User: The target is a DUF1330 domain-containing protein from Sphingomonadaceae.

Target sequence: MKTMLRAGLMAAALTCAAPLLAQTYPADPGDFTDVSMIKVLPGGDTAYTQFLATEWKKQQEFAKSQGWIKSYKVMSNLYPREGEPDLYLMVTYADMPNAQAAMKQRDAYLAWQKKSLQTLDQESGDRGKFRTLVGSMLWGEVILK

Starting antibody Fv, numbered sequentially along each chain: VH: QVQLQESGPGLVKPSETLSLTCTVSGFINVFDVVHWVRQAPGKGLEWLGVIAVIGFTNYNTPFTSRLTISVDTSKNQFSLKLSSVTAADTAVYYCARRGLGGEIHWGQGTLVTVSS VL: EIVLTQSPDFQSVTPKEKVTITCRASQSVGRDLHWYQQKPDQSPKLLIKHASTLESGIPSRFSGSGSGTDFTLTINSLEAEDAATYYCQQSYEPPFTFGQGTKLEIK

Here is the predicted structure of the unmutated complex.
């Protein structure tokens, strides 16, 4: 106590810094990943897998070419429990866009697709024969120090 | 029509390696999971292990030193090898495929007898 | 490893009677417990998935219930073709163990 008090006066600014250092959180935020959760319907696995390998992949490669995303992956749930999705479609953002940037990205995507929003919505609905979209999540990576 | 067919030697000598294949009709999907299950004569079902087509395996604990499960997607085949067999390994061996939609399809089973 | 214990091991039953088979898990498996029927010289046939969901094509006289550690398969009004061995299996975590089986015979 007394030795700490002497060092504490010389380190008054340092002991103030020491409490802040002792409270330093042991992790940093990483990238953000959008996760689409998919339940594949009976009989749909080949057709849906083909869609993922062709059209979905092409869409992600375009987004990556534009610098909108860093990466994408498809994760399979090998031991699904009741209520769990079969697939996780994961897309990691380069930067989270503001509203104005998001509108520009949407417009560029539509121009690249050469399809209306109505057509894209209908195509997504037509895939309802093969799968159900059971939800989505936004994941933040935690980088342990 | 049966979608999975097990095949193997039928008779294996003690201390040798039991080798089986499971042939899947049509394409093997990269998300498929195949289980191997056996049943000794007059006994219950015993889960041996599982392989995901993407390469992950999980083996039942008593078999971790003797069992290898593999996949060859170019041949639409899953394989099981069980080394150092004894009479206790005599059983009907099944493969069972679970696709993305959770549907499960069993093969017909193949009897393997371990005898000198 | 999760041990599944079925009861009874064997039961001789009269047609049209109600049959109850139980499966007790050594630890919780949630609702990830399935029931199979196996007839002599046949592959196992899935009857009930996730404790209570009837598989397509299975007669409605079969039903399942339970969660956690205690599960029941019920056959309301037994038919002669229901003579078989019945297994529970858990898919909660590997190894994906089976119960020891319950053999039903017709009196």
């Amino acid at each position: 106590m007394k030795t700490m008090l002497r060092a504490g006066l010389m380190a008054a600014a340092l002991t103030c810094a020491a409490p802040l250092l002792a409270q330093t959180y042991p992790a940093d935020p990483g990238d953000f990943t959008d996760v689409s959760m998919i339940k594949v319907l009976p009989g749909g696995d080949t057709a849906y897998t083909q869609f993922l390998a062709t059209e979905w992949k092409k869409q992600q490669e375009f987004a990556k070419s534009q610098g909108w995303i860093k990466s994408y992956k498809v994760m399979s749930n090998l031991y699904p429990r009741e209520g769990e999705p079969d697939l996780y479609l994961m897309v990691t953002y380069a930067d989270m866009p503001n509203a104005q940037a998001a509108m520009k990205q949407r417009d560029a995507y539509l121009a690249w697709q050469k399809k209306s929003l109505q057509t894209l919505d209908q195509e997504s609905g037509d895939r309802g024969k093969f799968r159900t979209l059971v939800g989505s999540m936004l994941w933040g990576e935690v980088i342990l120090k | 029509q049966v979608q999975l067919q097990e095949s193997g030697p039928g008779l294996v000598k003690p201390s040798e390696t039991l080798s089986l294949t499971c042939t899947v009709s049509g394409f093997i999907n990269v998300f498929d999971v195949v289980h191997w299950v056996r049943q000794a004569p007059g006994k219950g079902l015993e889960w041996l292990g599982v392989i995901a087509v993407i390469g992950f395996t999980n083996y039942n604990t008593p078999f971790t030193s003797r069992l290898t499960i593999s996949v060859d997607t170019s041949k639409n085949q899953f394989s099981l090898k069980l080394s150092s067999v004894t009479a206790a390994d005599t059983a009907v061996y099944y493969c069972a495929r679970r696709g993305l939609g959770g549907e499960i399809h069993w093969g017909q089973g193949t009897l393997v007898t371990v005898s000198s | 490893e999760i041990v599944l214990t079925q009861s009874p091991d064997f039961q001789s039953v009269t047609p049209k009677e109600k049959v109850t088979i139980t499966c007790r898990a050594s630890q919780s498996v949630g609702r990830d417990l399935h029931w199979y029927q196996q007839k002599p010289d046949q592959s196992p046939k899935l009857l009930i998935k996730h404790a209570s969901t009837l598989e397509s094509g299975i007669p409605s006289r079969f039903s399942g219930s339970g969660s956690g550690t205690d599960f029941t398969l019920t056959i309301n009004s037994l038919e002669a073709e229901d003579a078989a061995t019945y297994y529970c299996q858990q898919s909660y975590e590997p190894p994906f163990t089976f119960g020891q089986g319950t053999k039903l015979e017709i009196k």

All structures and binding effects discussed here are predictions, not measurements.

What does heavy F31Y + R97E do to binding?

Advisor: It is predicted to impair binding. In the starting design, heavy Phe31 in CDR-H1 rests against target Val74, Ser76 and Leu87, while heavy Arg97 in CDR-H3 forms a salt bridge with target Asp45. The variant has no reliable pose. A hydroxyl may suit the largely nonpolar patch poorly, and glutamate may repel Asp45, but these effects cannot be separated.

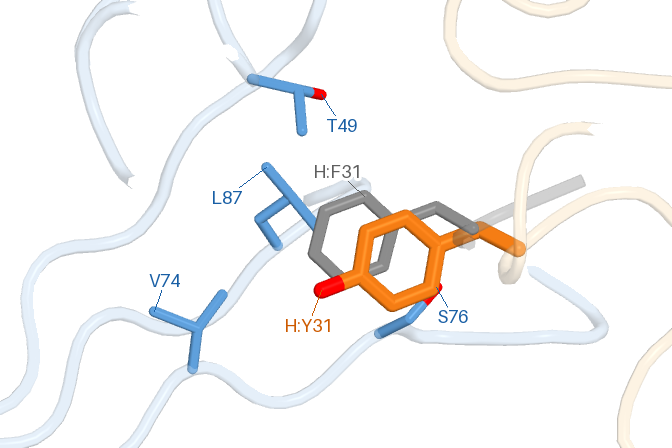
Heavy F31Y beside target Thr49, Val74, Ser76 and Leu87, with the old side chain gray, the new one orange and target residues blue. The close-ups each come from a single predicted structure, whose polar contacts are dashed; the discussion ignores those that don't recur across predictions.

User: Does the binder attach better after heavy N29I + L100D?

Advisor: No, it is expected to attach less well. Heavy Asn29 in CDR-H1 hydrogen-bonds to target Thr49, and heavy Leu100 in CDR-H3 lies against target Val40, Asp45 and Leu87, bonding to Asp45 through its backbone. The new contacts are uncertain, but isoleucine's side chain cannot hydrogen-bond, and aspartate would bring negative charge close to Asp45.

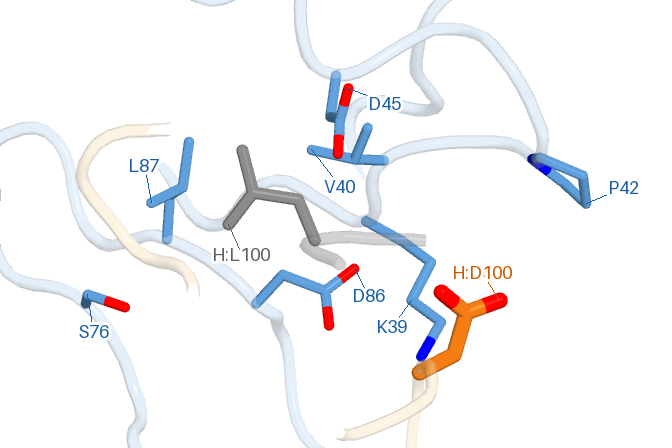
Heavy L100D, overlaid on the earlier design's pose, near target Val40, Asp45 and Leu87.

User: Suppose someone swaps in heavy N58D. Is that an upgrade?

Advisor: Yes, a predicted upgrade, and it becomes the running best. Heavy position 58 in CDR-H2 only grazes target Tyr79, whether as asparagine or aspartate. The edit adds negative charge with little change in shape, but the contacts do not explain the gain.

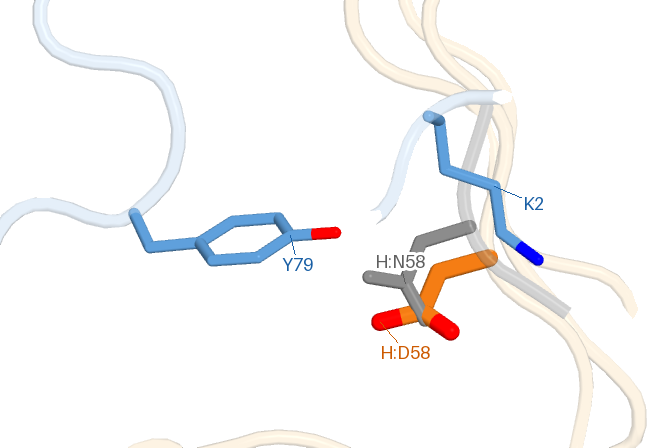
Heavy N58D with target Lys2 and Tyr79.

User: Pick the word for binding with heavy T57Q + E103Q: stronger or weaker?

Advisor: Neither; it is computed to be about equal, so the running best stands. Heavy position 57 in CDR-H2 has no stable target contact either way. In CDR-H3, heavy Gln103 still touches target Pro42 but loses the hydrogen bond from Glu103 to the backbone of target Gly43. Meanwhile, heavy Phe27 gains contact with target Thr46, which may compensate.

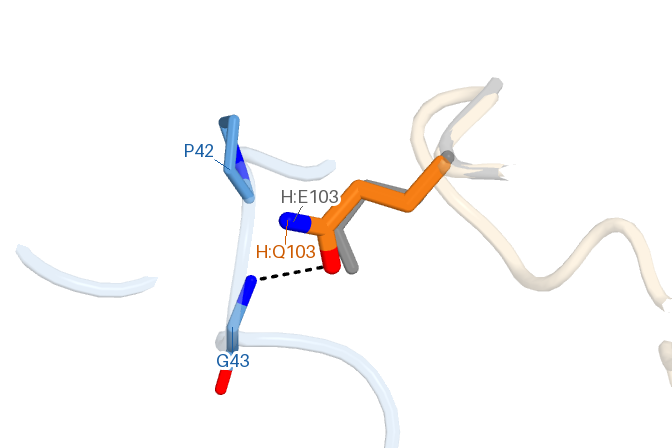
Heavy E103Q beside target Pro42 and Gly43.

User: Claim: the heavy G101H + E103S variant binds better than the running best. Agree or disagree?

Advisor: Agree, it is predicted to bind better, and both edits carry forward. Heavy Gly101 in CDR-H3 only skims target Val40 and Asp86. His101 fits against target Val40, Leu41, Pro42 and Asp45, hydrogen-bonding to Asp45 through both backbone and side chain. Heavy Ser103 gives up the contacts with target Pro42 and Gly43.

Elsewhere, heavy Arg97 loses its salt bridge, and a hydrogen bond from heavy Asn29 to target Asp45 moves to that residue's backbone. The histidine's polar ring plausibly outweighs the losses, though this variant does not isolate it.

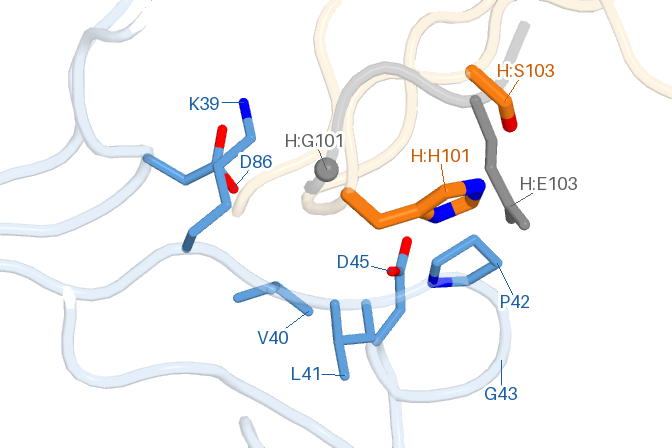
Heavy G101H + E103S near target Val40, Leu41, Pro42, Gly43 and Asp45.

User: Which way does heavy D58F + heavy H101N + light R31K shift affinity?

Advisor: Downward; predicted affinity drops sharply. In the running best, heavy Asp58 now hydrogen-bonds to target Tyr79, and light Arg31 in CDR-L1 forms a salt bridge with target Glu82. The variant cannot be placed with confidence. Phenylalanine cannot keep that hydrogen bond, asparagine may cover less of target Val40 to Pro42 than heavy His101 does, and lysine keeps the charge with shorter reach. Any of these could contribute.

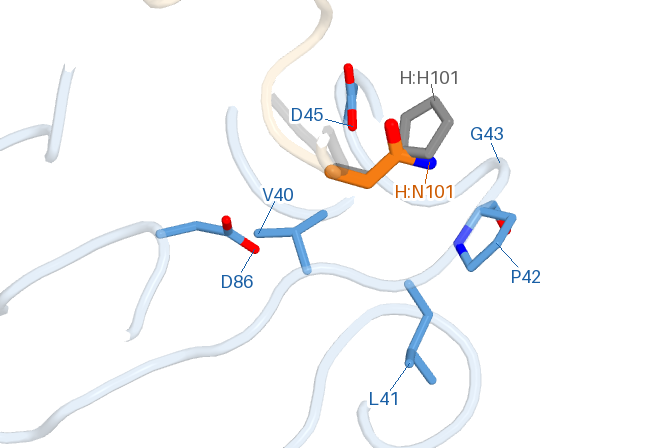
Heavy H101N near target Val40, Leu41, Pro42 and Asp45.

User: Explain what heavy F31R + light Y92V does to binding.

Advisor: It greatly impairs modelled binding. Heavy Phe31 sits against target Thr49, Val74, Ser76 and Leu87. Light Tyr92 in CDR-L3 lies along target Arg81 and bonds to it through its own backbone. No dependable pose emerges, but arginine probably brings charge into a greasy patch, while valine offers Arg81 less surface than a ring does.

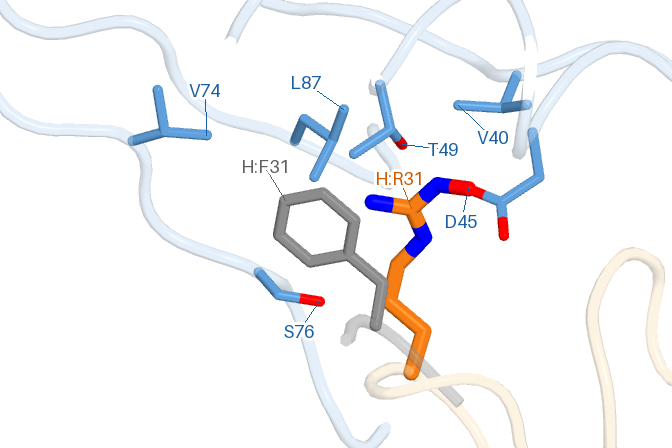
Heavy F31R among target Thr49, Val74, Ser76 and Leu87.

User: After heavy F27D + G99L, does the binder attach better than before?

Advisor: Yes, it is expected to attach better, and this becomes the running best. Heavy position 27 in CDR-H1 has no lasting target contact before or after, and heavy position 99 in CDR-H3 still only brushes target Asp45. The contacts leave the gain unexplained, although replacing glycine might stiffen the loop.

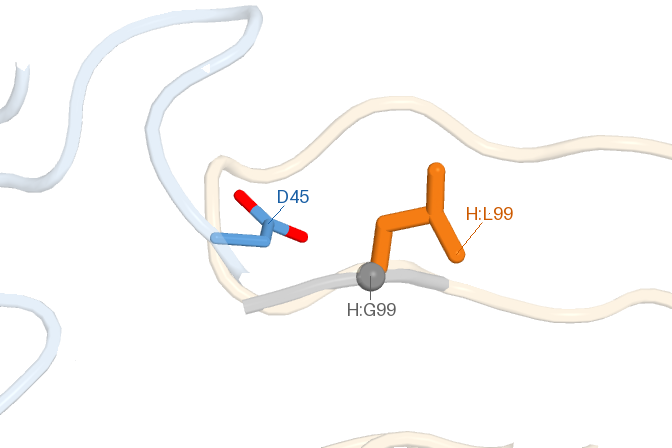
Heavy G99L beside target Asp45.

User: Would swapping in heavy F31Y + F56Y + L100N be an upgrade?

Advisor: No, a large predicted downgrade. Heavy Phe56 in CDR-H2 leans on target Leu78 and Tyr79, while heavy Phe31 and Leu100 both meet target Leu87. Each edit makes a hydrophobic contact residue more polar, and burying polar groups without partners is costly. That is only a possible cause, since the variant's placement is uncertain.

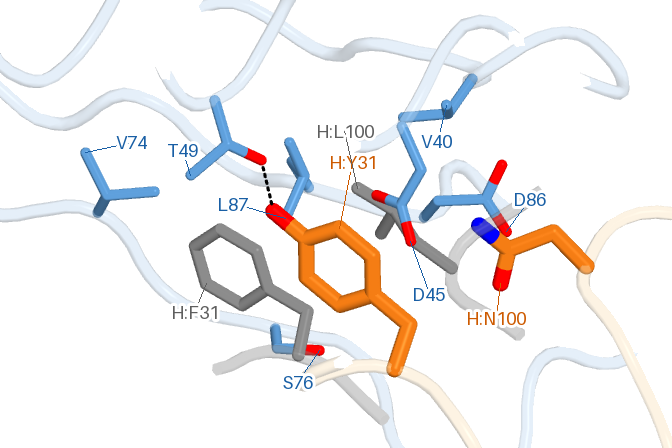
Heavy F31Y + L100N near target Val40, Asp45, Val74 and Leu87.

User: Stronger or weaker with heavy R98F + light Y92E?

Advisor: Much weaker, by prediction. Heavy Arg98 in CDR-H3 hydrogen-bonds to the backbone of target Leu78 and rests on target Pro80. Phenylalanine cannot supply that bond. Glutamate at light position 92 might seem a good partner for target Arg81, but it removes the ring lying against it. Without a trustworthy pose, neither edit can be singled out.

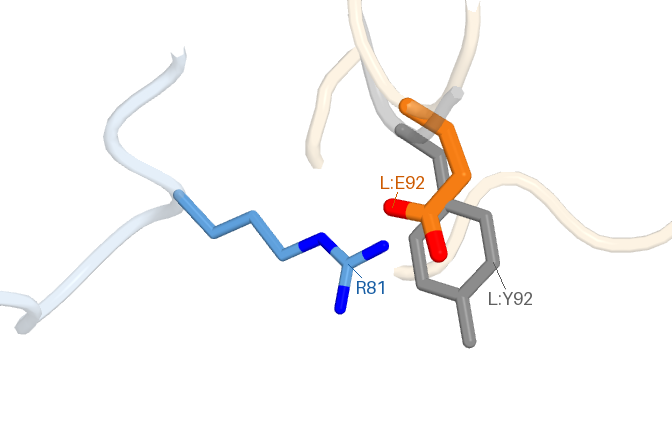
Light Y92E beside target Arg81.

User: Claim: heavy F31Y + L100K beats the running best. Agree or disagree?

Advisor: Disagree; it is computed to bind far worse. Heavy Phe31 and Leu100 cover the target's nonpolar Val40, Val74 and Leu87, and where their replacements settle is unclear. Lysine could in principle pair with target Asp45, yet variants with aspartate, asparagine or lysine at heavy position 100 all lose ground. This suggests a need for hydrophobic character, though each carries other edits.

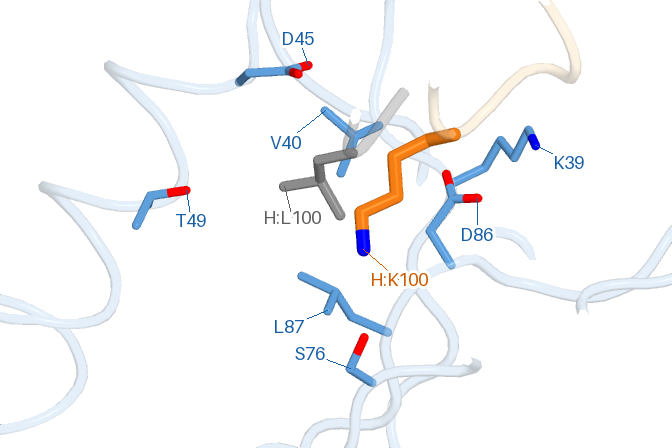
Heavy L100K, overlaid on the earlier design's pose, near target Val40, Asp45 and Leu87.

User: Predict the direction in which heavy N29D + R98K + H101G shifts affinity.

Advisor: Downward; expected affinity falls steeply. Heavy Asp29 keeps the hydrogen bond to target Thr49 but sets a like charge near target Asp45, whose backbone Asn29 bonds to. Heavy Lys98 loses the bond to target Leu78 and scarcely reaches Pro80. Heavy Gly101 gives up histidine's close fit and hydrogen bonds, and heavy Leu100 loses its backbone bond to Asp45 too. The damage is probably shared.

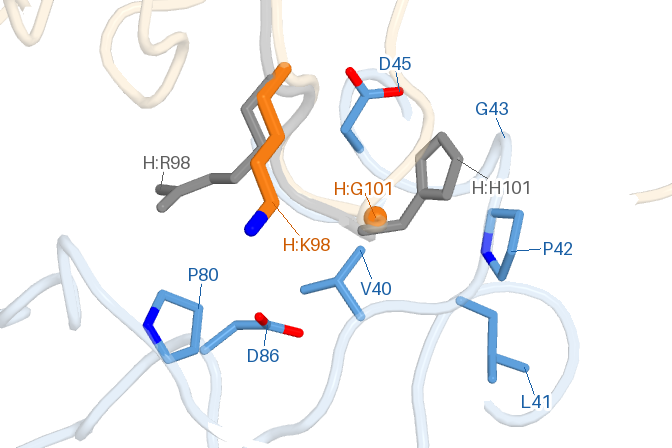
Heavy H101G + R98K with target Val40, Pro42, Asp45 and Pro80.

User: What does heavy F31T + heavy L99F + light D32G do to binding?

Advisor: It severely impairs predicted binding. Heavy Thr31 only grazes target Ser76 and Leu87, where phenylalanine covers the patch. Light Asp32 in CDR-L1 touches target Arg81 and bonds to the backbone of Glu82; glycine does neither. Heavy Phe99, like leucine, hardly meets target Asp45. Heavy Asn29 also loses its bond to target Thr49, and heavy Arg98 its contact with target Pro80. The shrunken side chains seem the likeliest causes.

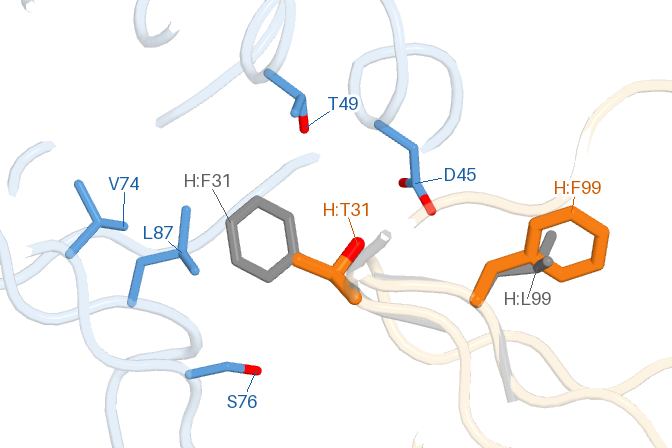
Heavy F31T + L99F near target Asp45, Thr49, Ser76 and Leu87.

User: Does the binder attach better after heavy I28L + heavy I54L + light F96Y?

Advisor: Yes, it is modelled to attach better, and all three edits are kept. Heavy position 28 in CDR-H1 has no steady contact either way, and heavy position 54 in CDR-H2 loses its faint touch on target Ser76 and Leu78. Light Tyr96 in CDR-L3 rests against target Tyr79 as phenylalanine does, and heavy Asp58 now presses against Tyr79 too. A snugger fit there may help, but no single edit can take the credit.

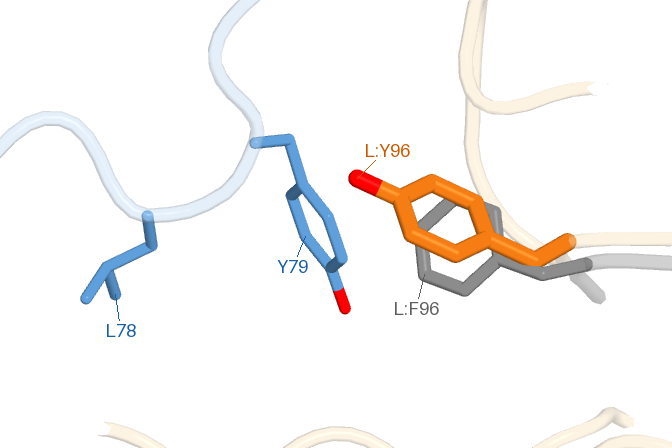
Light F96Y beside target Leu78 and Tyr79.

User: Which design is best overall, and what does this target want from a binder?

Advisor: The best carries heavy F27D + I28L + I54L + N58D + G99L + G101H + E103S with light F96Y, and is predicted to bind far better than the start, with a confidently modelled interface.

Final sequence: VH: QVQLQESGPGLVKPSETLSLTCTVSGDLNVFDVVHWVRQAPGKGLEWLGVIAVLGFTDYNTPFTSRLTISVDTSKNQFSLKLSSVTAADTAVYYCARRLLHGSIHWGQGTLVTVSS VL: EIVLTQSPDFQSVTPKEKVTITCRASQSVGRDLHWYQQKPDQSPKLLIKHASTLESGIPSRFSGSGSGTDFTLTINSLEAEDAATYYCQQSYEPPYTFGQGTKLEIK

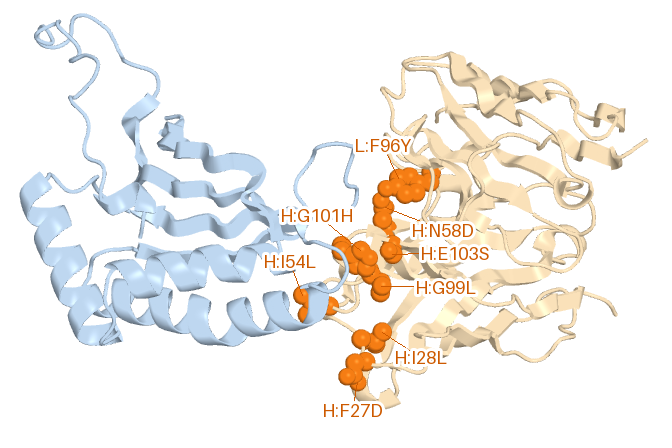
The final complex, with the target pale blue, the binder pale orange and side chains that differ from the start as orange spheres.

The predictions favor hydrophobic side chains around target Leu87: heavy Phe31, which also meets target Thr49, Leu52, Val74 and Ser76, and heavy Leu100, which reaches target Val40. Around target Asp45 they favor hydrogen-bond donors, namely heavy His101, heavy Asn29 and the backbone of heavy Leu100. The salt bridge from heavy Arg97 appears dispensable.

Along the target loop from Leu78 to Glu82, they favor a ring at heavy Phe56 against Leu78 and the long reach of heavy Arg98 to its backbone. Target Tyr79 is enclosed by heavy Val50 and light Pro94 and Tyr96, with heavy Asp58 as a hydrogen-bond partner. Light Tyr92 and Asp32 hold target Arg81, while light His50 and the positive light Arg31 meet target Glu82.

Because most edits come in groups, the cautions are inferences. The predictions argue against polar or small replacements for heavy Phe31 and Leu100, even tyrosine at position 31, against new negative charge beside target Asp45, and against shortening heavy Arg98, heavy His101 or light Asp32.